Side-chain swaps in a minibinder against ribosomal protein bL9

The target is large ribosomal subunit protein bL9 from the Patescibacteria group.

Target sequence: MRVILLEDIKGIGGKGEIKEVKDGFAKNLLIPKKQAEPATREAVLRWQIVWANKAKEEQNNLGQIEQAKTKLAGIVFDAGLATTKDGGVVESVNKQAIKSFLEKRGIKVEKEQIHLEHSLKDIGEHQVKLSLGHGVEGVLKINVFLK

Starting binder: DNYFSREFFREEIKEFLDRGGKAALLKFLEKEAKEAAKEDPELKKLLKKLIEIIKGFSDEDVAIFKKALQ

This is the structural model for those sequences.
């Protein structure tokens, strides 16, 4: 019988795909476990509606990603670090500081999207990569200086 | 009811988009909705929902949807 997968199933197919499977496998395992549903006319069309809505959502997301990339190209994070009397640097630019700076400018990112192995203490210009989604990368210019 | 006809909607959607874009697809779906009204009012409802969504597509929306059908 033909079924529509309700989730990704290794060795069978992806969510929303129509697959021909043995009747017993569908009726006794996949359907009772809600891993698939029968591929009726109405079920297939409901999934076409799901894919149409996802296409619109994805276009909106891609548009926001491109706007974020453009905004990143036009800004510089000027980060002033505090020092001690002996000239020791007691602050650094970490992922949280970068996230907070970007949020103030309407760019929402998670820390996992910020490519920073170590917080920044070195004076001067730095470039920090961000994963913006869909394989798109942005670059934030950070200018570190002493207060 | 023919499962092949329902799978064919996916193939026909892609084919109509390739040949005549959004306008060709909408014409096809409106014809299918009219025919469905005779015997399957629930199918007509679903087709009308899909038509409304596609009517709101920009060219970029169409491109993403078409890629998802591959």
């Amino acid at each position: 019988m033909r079924v529509i997968l309700l989730e990704d199933i290794k060795g069978i197919g992806g969510k929303g795909e129509i697959k021909e499977v043995k009747d017993g496998f569908a009726k006794n395992l996949l359907i009772p476990k809600k891993q698939a549903e029968p591929a009726t006319r109405e079920a297939v069309l409901r999934w076409q509606i799901v894919w149409a809505n996802k296409a619109k959502e994805e276009q909106n997301n891609l548009g926001q990603i491109e706007q974020a990339k453009t905004k990143l190209a036009g800004i510089v994070f000027d980060a002033g670090l505090a020092t001690t009397k002996d000239g020791g640097v007691v602050e650094s630019v970490n992922k949280q500081a970068i996230k907070s700076f970007l949020e103030k400018r309407g760019i929402k990112v998670e820390k996992e999207q910020i490519h920073l192995e170590h917080s920044l203490k070195d004076i001067g210009e730095h470039q920090v990569k961000l994963s913006l989604g869909h394989g798109v990368e942005g670059v934030l210019k950070i200018n570190v200086f002493l207060k | 009811d023919n499962y092949f006809s329902r799978e064919f909607f996916r193939e026909e959607i892609k084919e109509f988009l390739d040949r005549g874009g959004k306008a060709a697809l909408l014409k096809f779906l409106e014809k299918e909705a009219k025919e469905a009204a005779k015997e399957d009012p629930e199918l007509k409802k679903l087709l009308k929902k899909l038509i409304e969504i596609i009517k709101g597509f920009s060219d970029e929306d169409v491109a993403i949807f078409k890629k998802a059908l591959q």

All structures and outcomes described here are computed predictions that no measurement has verified.

Step 1. The swaps R6→L and L50→M are examined for binding, and the predicted result is a large loss relative to the template (the best design so far, here the starting binder). In the template, loop residue R6 only grazes target A39, T40 and V44, while L50 in helix 3 rests against target Q48 and I49. The variant cannot be placed on the target with confidence. Either the lost charge or the more flexible methionine could be responsible.

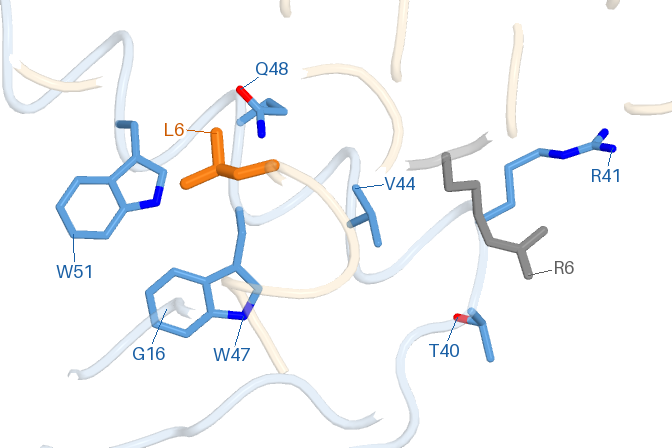
R6→L on the template's pose near target T40, R41 and V44, with the old side chain gray, the new one orange and target residues blue. Here and below, any dashes link polar atoms that lie close in one sampled model; the text follows the consensus of the predictions, so the two can differ.

Step 2. The variant carries L43→D in helix 3; its predicted affinity roughly matches that of the template, which is kept. Aspartate preserves the leucine's packing against target R41 and L45 and adds a salt bridge to R41, as does binder E32. The new charge pairs may simply offset the cost of putting a carboxylate beside a leucine.

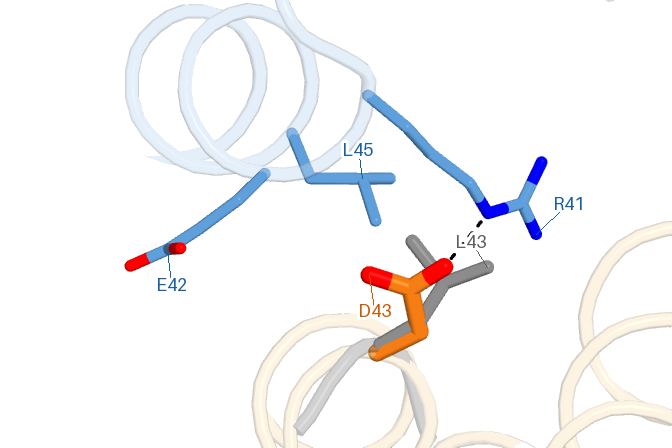
L43→D with target R41, E42 and L45.

Step 3. After Y3→F, F57→R and D61→N, the binder is expected to lose much of its affinity. In the template, Y3 touches target R2, F57 in the loop after helix 3 lies against target A52 and K56, and D61 in helix 4 forms a salt bridge with that lysine. No reliable pose emerges for the variant. Adding a positive charge and removing a negative one beside K56 is a plausible cause, although the swaps are not separated here.

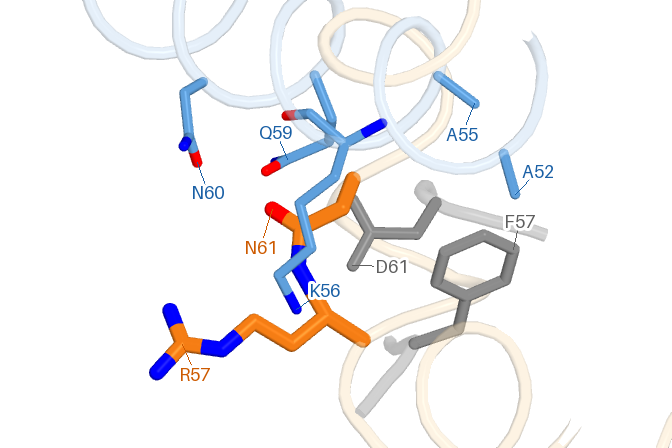
F57→R and D61→N on the template's pose, with target A52, K56 and Q59.

Step 4. L50→Y is examined alone, and the modelled result is a large loss in binding. The leucine's fit against target Q48 and I49 gives way to an uncertain placement of the binder. A rigid, hydroxyl-bearing ring is probably too bulky for this spot on the target helix.

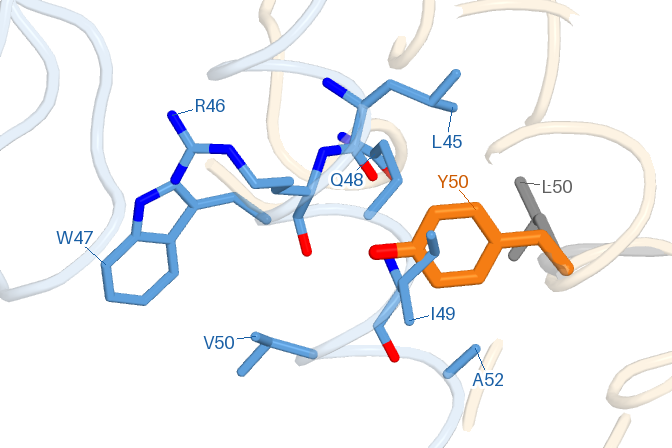
L50→Y on the template's pose, with target L45, Q48, I49 and A52.

Step 5. The variant carries Y3→F alone; computed affinity is about level with the template, and the swap is not retained. Phenylalanine gives up the tyrosine's contact with target R2, while binder L50 picks up target L45. The R2 contact thus appears dispensable, and the loss in step 3 more likely arises at positions 57 or 61.

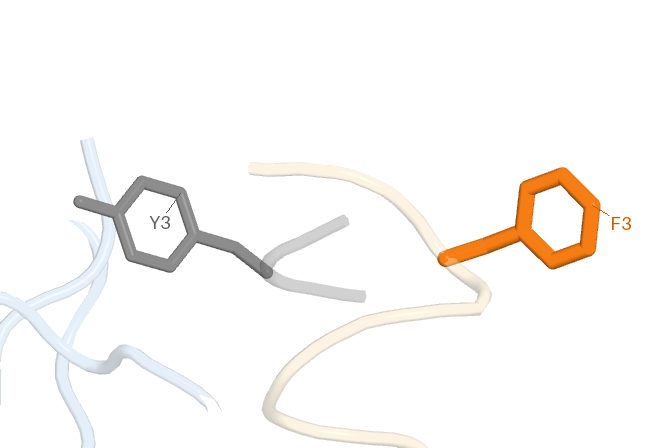
Y3→F, with the template laid onto the variant's pose.

Step 6. After R6→I, the binder is predicted to bind more weakly than the template. The arginine barely reaches target A39, T40 and V44, yet the isoleucine variant has no dependable pose. Such light contacts do not explain the loss; a hydrophobic side chain may suit this loop poorly.

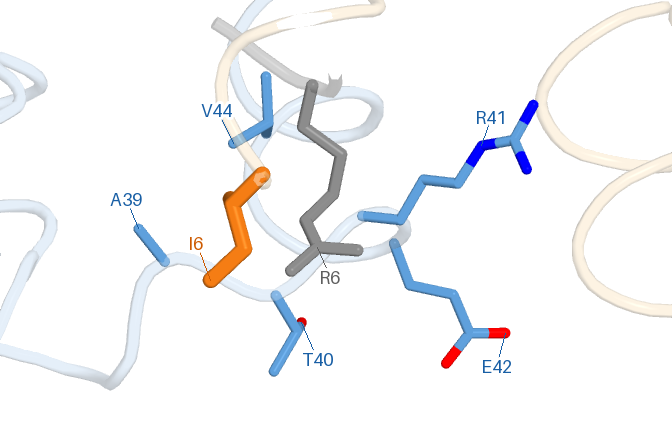
R6→I with target A39, T40, R41 and V44.

Step 7. L43→K and E60→H are examined together, and the predicted result is a loss. Template L43 contacts target R41 and L45, and E60 in helix 4 contacts target Q59; the variant's binding mode is unresolved. Lysine would face the positive R41 with which aspartate pairs in step 2, so repulsion is a reasonable guess, though the histidine may contribute.

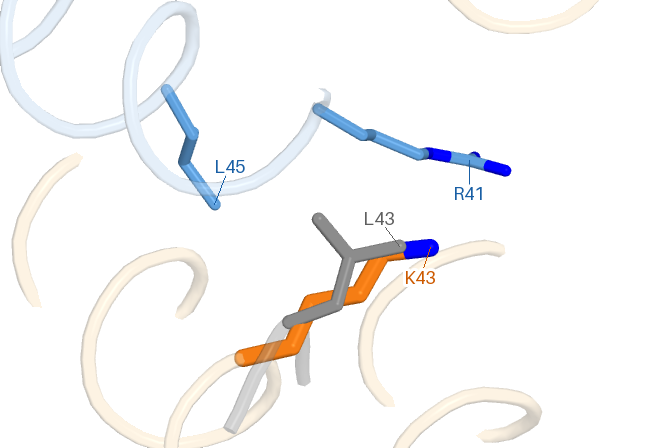
L43→K with target R41 and L45.

Step 8. The variant carries D40→E, L43→A and L50→V; predicted affinity falls far below the template's, and the pose is uncertain. Glutamate keeps a negative charge in the loop near target E42. Alanine and valine shorten the side chains that cover target R41, L45, Q48 and I49, which probably leaves helix 3 underpacked.

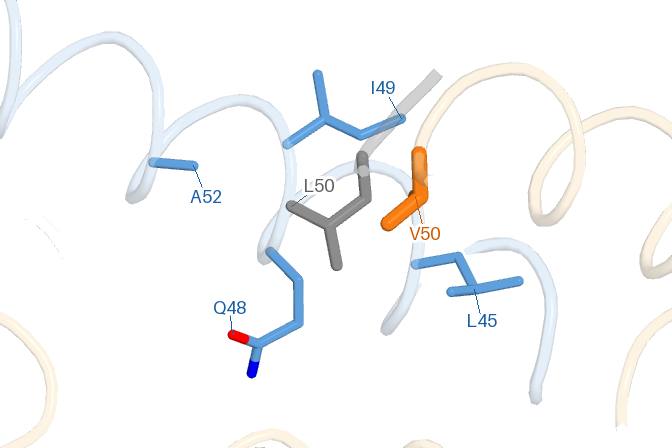
L50→V with target L45, Q48, I49 and A52.

Step 9. After A68→K in helix 4, the binder is expected to gain affinity, and this variant becomes the template. Alanine makes no lasting contact, whereas lysine lies along target W51, K54 and A55 and forms a salt bridge with target E58. Its hydrocarbon stem suits the nonpolar surface and its charged tip suits the acid, a likely basis for the gain. Binder Y3 meanwhile leaves target R2.

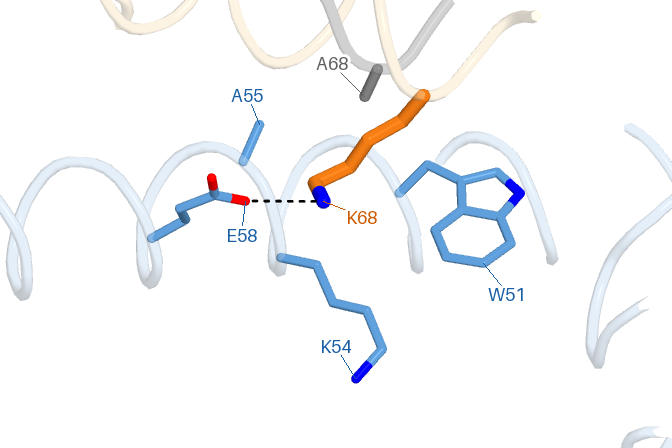
A68→K with target W51, K54, A55 and E58.

Step 10. Y3→H, R6→D and L43→N are examined together, and the computed result is near parity, leaving the template unchanged. Position 3 stays off the target. D6, unlike the arginine it replaces, reaches target R41 and forms a salt bridge, while N43 keeps the leucine's contact with R41 but drops that with target E42. Position 6 evidently does not require arginine, at least in this combination.

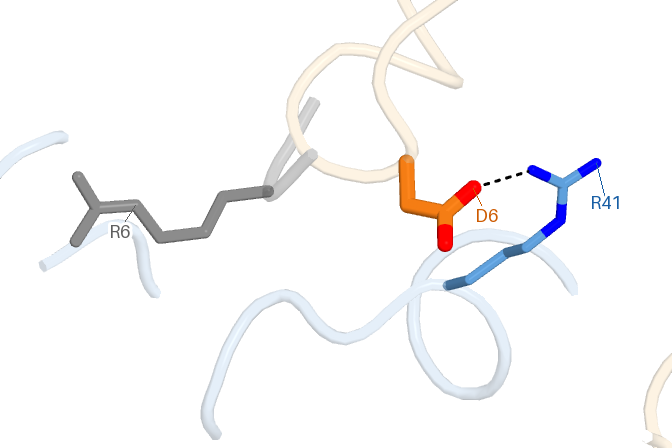
R6→D with target R41, the template laid onto the variant's pose.

Step 11. The variant carries E7→Y, L43→I and F65→L; modelled affinity decreases relative to the template. The pose shifts: loop position 7 trades a faint touch on target R2 and I18 for packing on target E17, and I43 adds target L45. In helix 4, L65 loses the phenylalanine's hold on target W51 and A52, and binder K68 slips off W51 and K54. Binder F4 moves onto W51, but removal of the ring at 65 remains a plausible source of the loss.

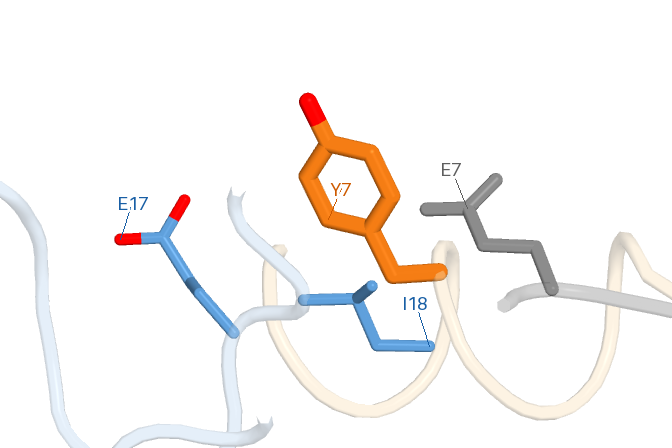
E7→Y with target E17 and I18, the template laid onto the variant's pose.

Step 12. After E7→V, the binder is predicted to bind about as well as the template, which stays in place. Valine packs against target R2, where glutamate only brushes R2 and I18. This strand surface seems to offer little reward for a small nonpolar contact.

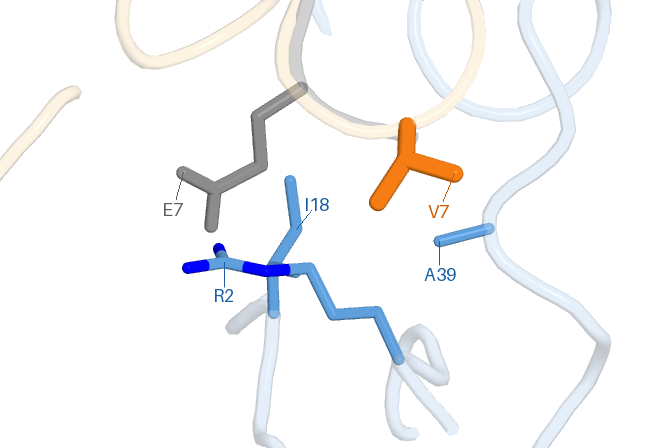
E7→V with target R2, I18 and A39.

Step 13. F9→L in helix 1 is examined, and the predicted result is approximate parity; the swap is not carried forward. Phenylalanine leans on target R41 and L45, and the shorter leucine makes no steady contact. The ring's packing appears to add little in this template.

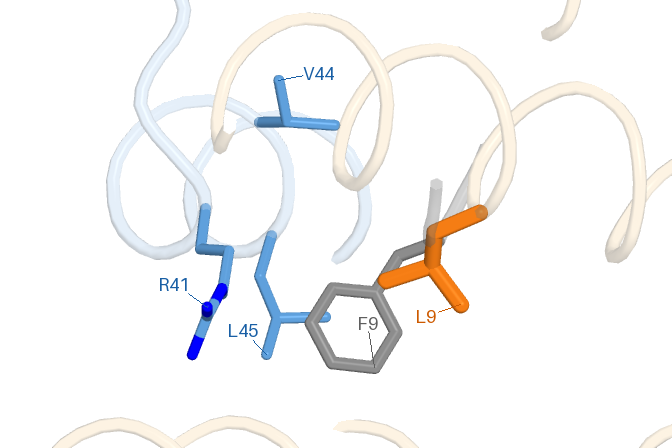
F9→L with target R41, V44 and L45.

Step 14. The variant carries I64→Y in helix 4; computed affinity decreases. Isoleucine sits against target A55, E58 and Q59, and tyrosine keeps A55 and E58 but not Q59. Binder K68, a helical turn away, also loses target K54, A55 and its salt bridge to E58. The larger ring probably disrupts the contacts won in step 9.

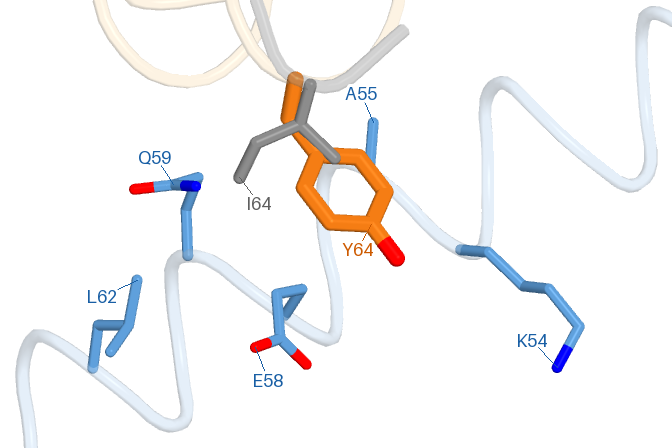
I64→Y with target K54, A55, E58, Q59 and L62.

Step 15. After E7→L and L69→I, the binder shows a predicted gain, and both swaps enter the template. L7 gives up the glutamate's marginal contact with target R2 and I18. In helix 4, L69 only skims target Q48, whereas I69 packs on target W51. Nonpolar cover for the tryptophan is the more obvious explanation, but neither swap is tested alone.

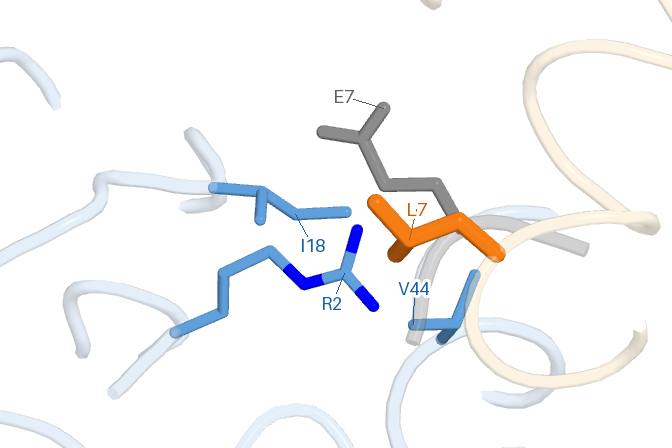
E7→L with target R2, I18 and V44.

Step 16. R6→F, L50→D and E60→Q are examined together, and the predicted result is a large loss, with no trustworthy pose. In the template, R6 lightly touches target R2 and R41, L50 packs on target Q48 and I49, and E60 meets target Q59. Burying a carboxylate against I49 should be costly, and a hydrophobic residue at 6 may add to the penalty, as step 6 suggests.

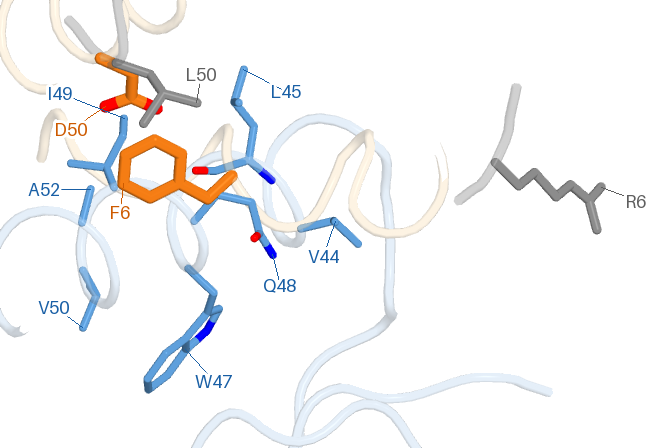
L50→D and R6→F on the template's pose, with target V44, L45, Q48 and I49.

Step 17. The variant carries R10→S, E60→K and F65→Y; predicted affinity increases, and all three swaps join the template. Y65 keeps the ring's packing on target W51 and A52 and adds a hydrogen bond to target Q48. K60 contacts target Q59 as glutamate did. In helix 1, serine largely withdraws from target I18, while binder F8 gains target A39 and V44 and binder F9 also reaches V44. Both the hydrogen bond and the room left by the arginine could contribute.

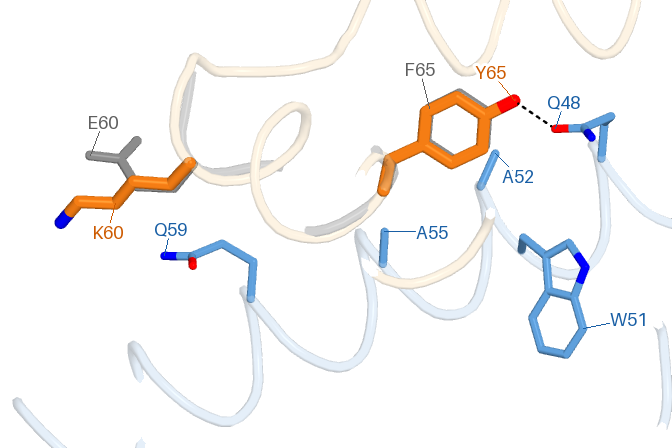
F65→Y and E60→K with target Q48, W51, A52 and Q59.

Step 18. After F57→Y and Y65→F, the binder is expected to lose affinity relative to the template. Y57 hydrogen-bonds to the backbone of target A52 and packs on target K56, but the pose shifts. F65 lacks the bond to target Q48 and moves from W51 and A52 to A55 and Q59, while binder F8 leaves target R2, I18 and A39. The hydroxyl at 65 may help hold the register, or the one at 57 may pull the binder out of it.

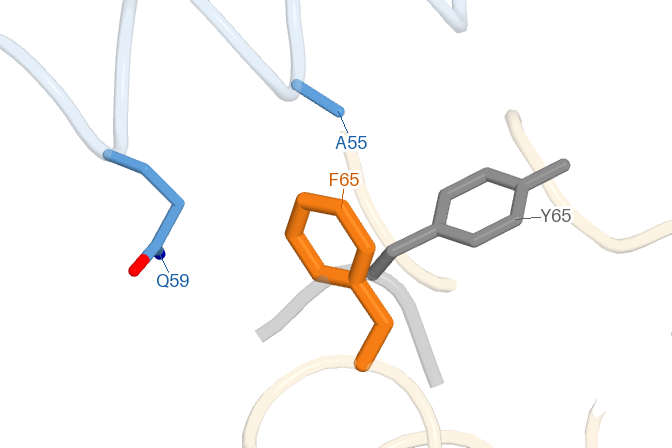
Y65→F with target A55 and Q59, the template laid onto the variant's pose.

Step 19. E42→Y, K60→F and I64→Y are examined together, and the modelled result is a loss. Binder Y42 in helix 3 still touches target E42, but F60 loses target Q59, and Y64 abandons target A55, E58 and Q59 for L62. The binder shifts, and its F8 again leaves target R2, I18 and A39. This agrees with step 14 on tyrosine at 64, though the other swaps may share the blame.

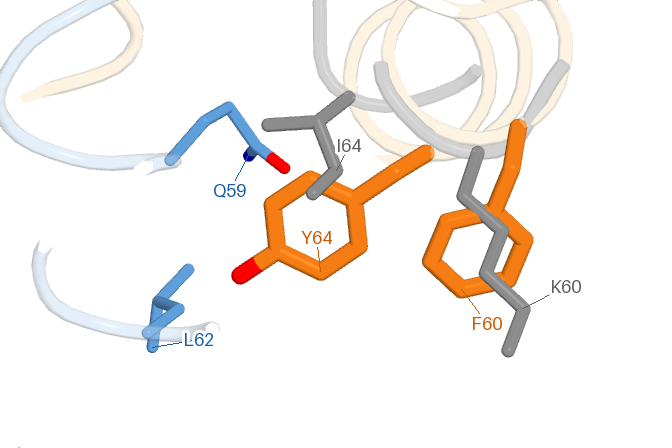
I64→Y and K60→F with target Q59 and L62, the template laid onto the variant's pose.

The best design is the template from step 17, carrying E7→L, R10→S, E60→K, F65→Y, A68→K and L69→I. It has a confidently modelled interface and is predicted to bind far better than the starting binder.

Final binder: DNYFSRLFFSEEIKEFLDRGGKAALLKFLEKEAKEAAKEDPELKKLLKKLIEIIKGFSDKDVAIYKKKIQ

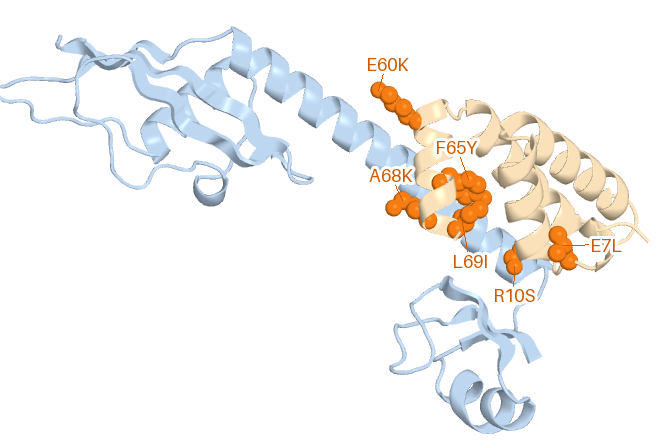
The final complex, with the target pale blue, the binder pale orange and the changed side chains as orange spheres.

The predictions favor a binder that covers the target's helical surface from R41 to Q59. In binder helix 3, L46, L47, L50 and I53 supply nonpolar packing on target L45, I49 and A52. Leucine is preferred at 50, since every variant replacing it fares far worse, although only tyrosine is tested alone. Helix 4 favors a compact branched residue at 64, an aromatic ring able to hydrogen-bond to target Q48 at 65, a long positive side chain reaching target E58 at 68, and isoleucine against target W51 at 69. Binder F8 adds nonpolar contact around target I18 and V44.

Positions 3, 7 and 9 are more tolerant, and acidic residues near target R41 are accepted without a predicted gain. The predictions argue against hydrophobic residues at 6 and tyrosine at 64 and, on the weaker evidence of combined swaps, against lysine at 43, replacing F57, or removing the ring at 65.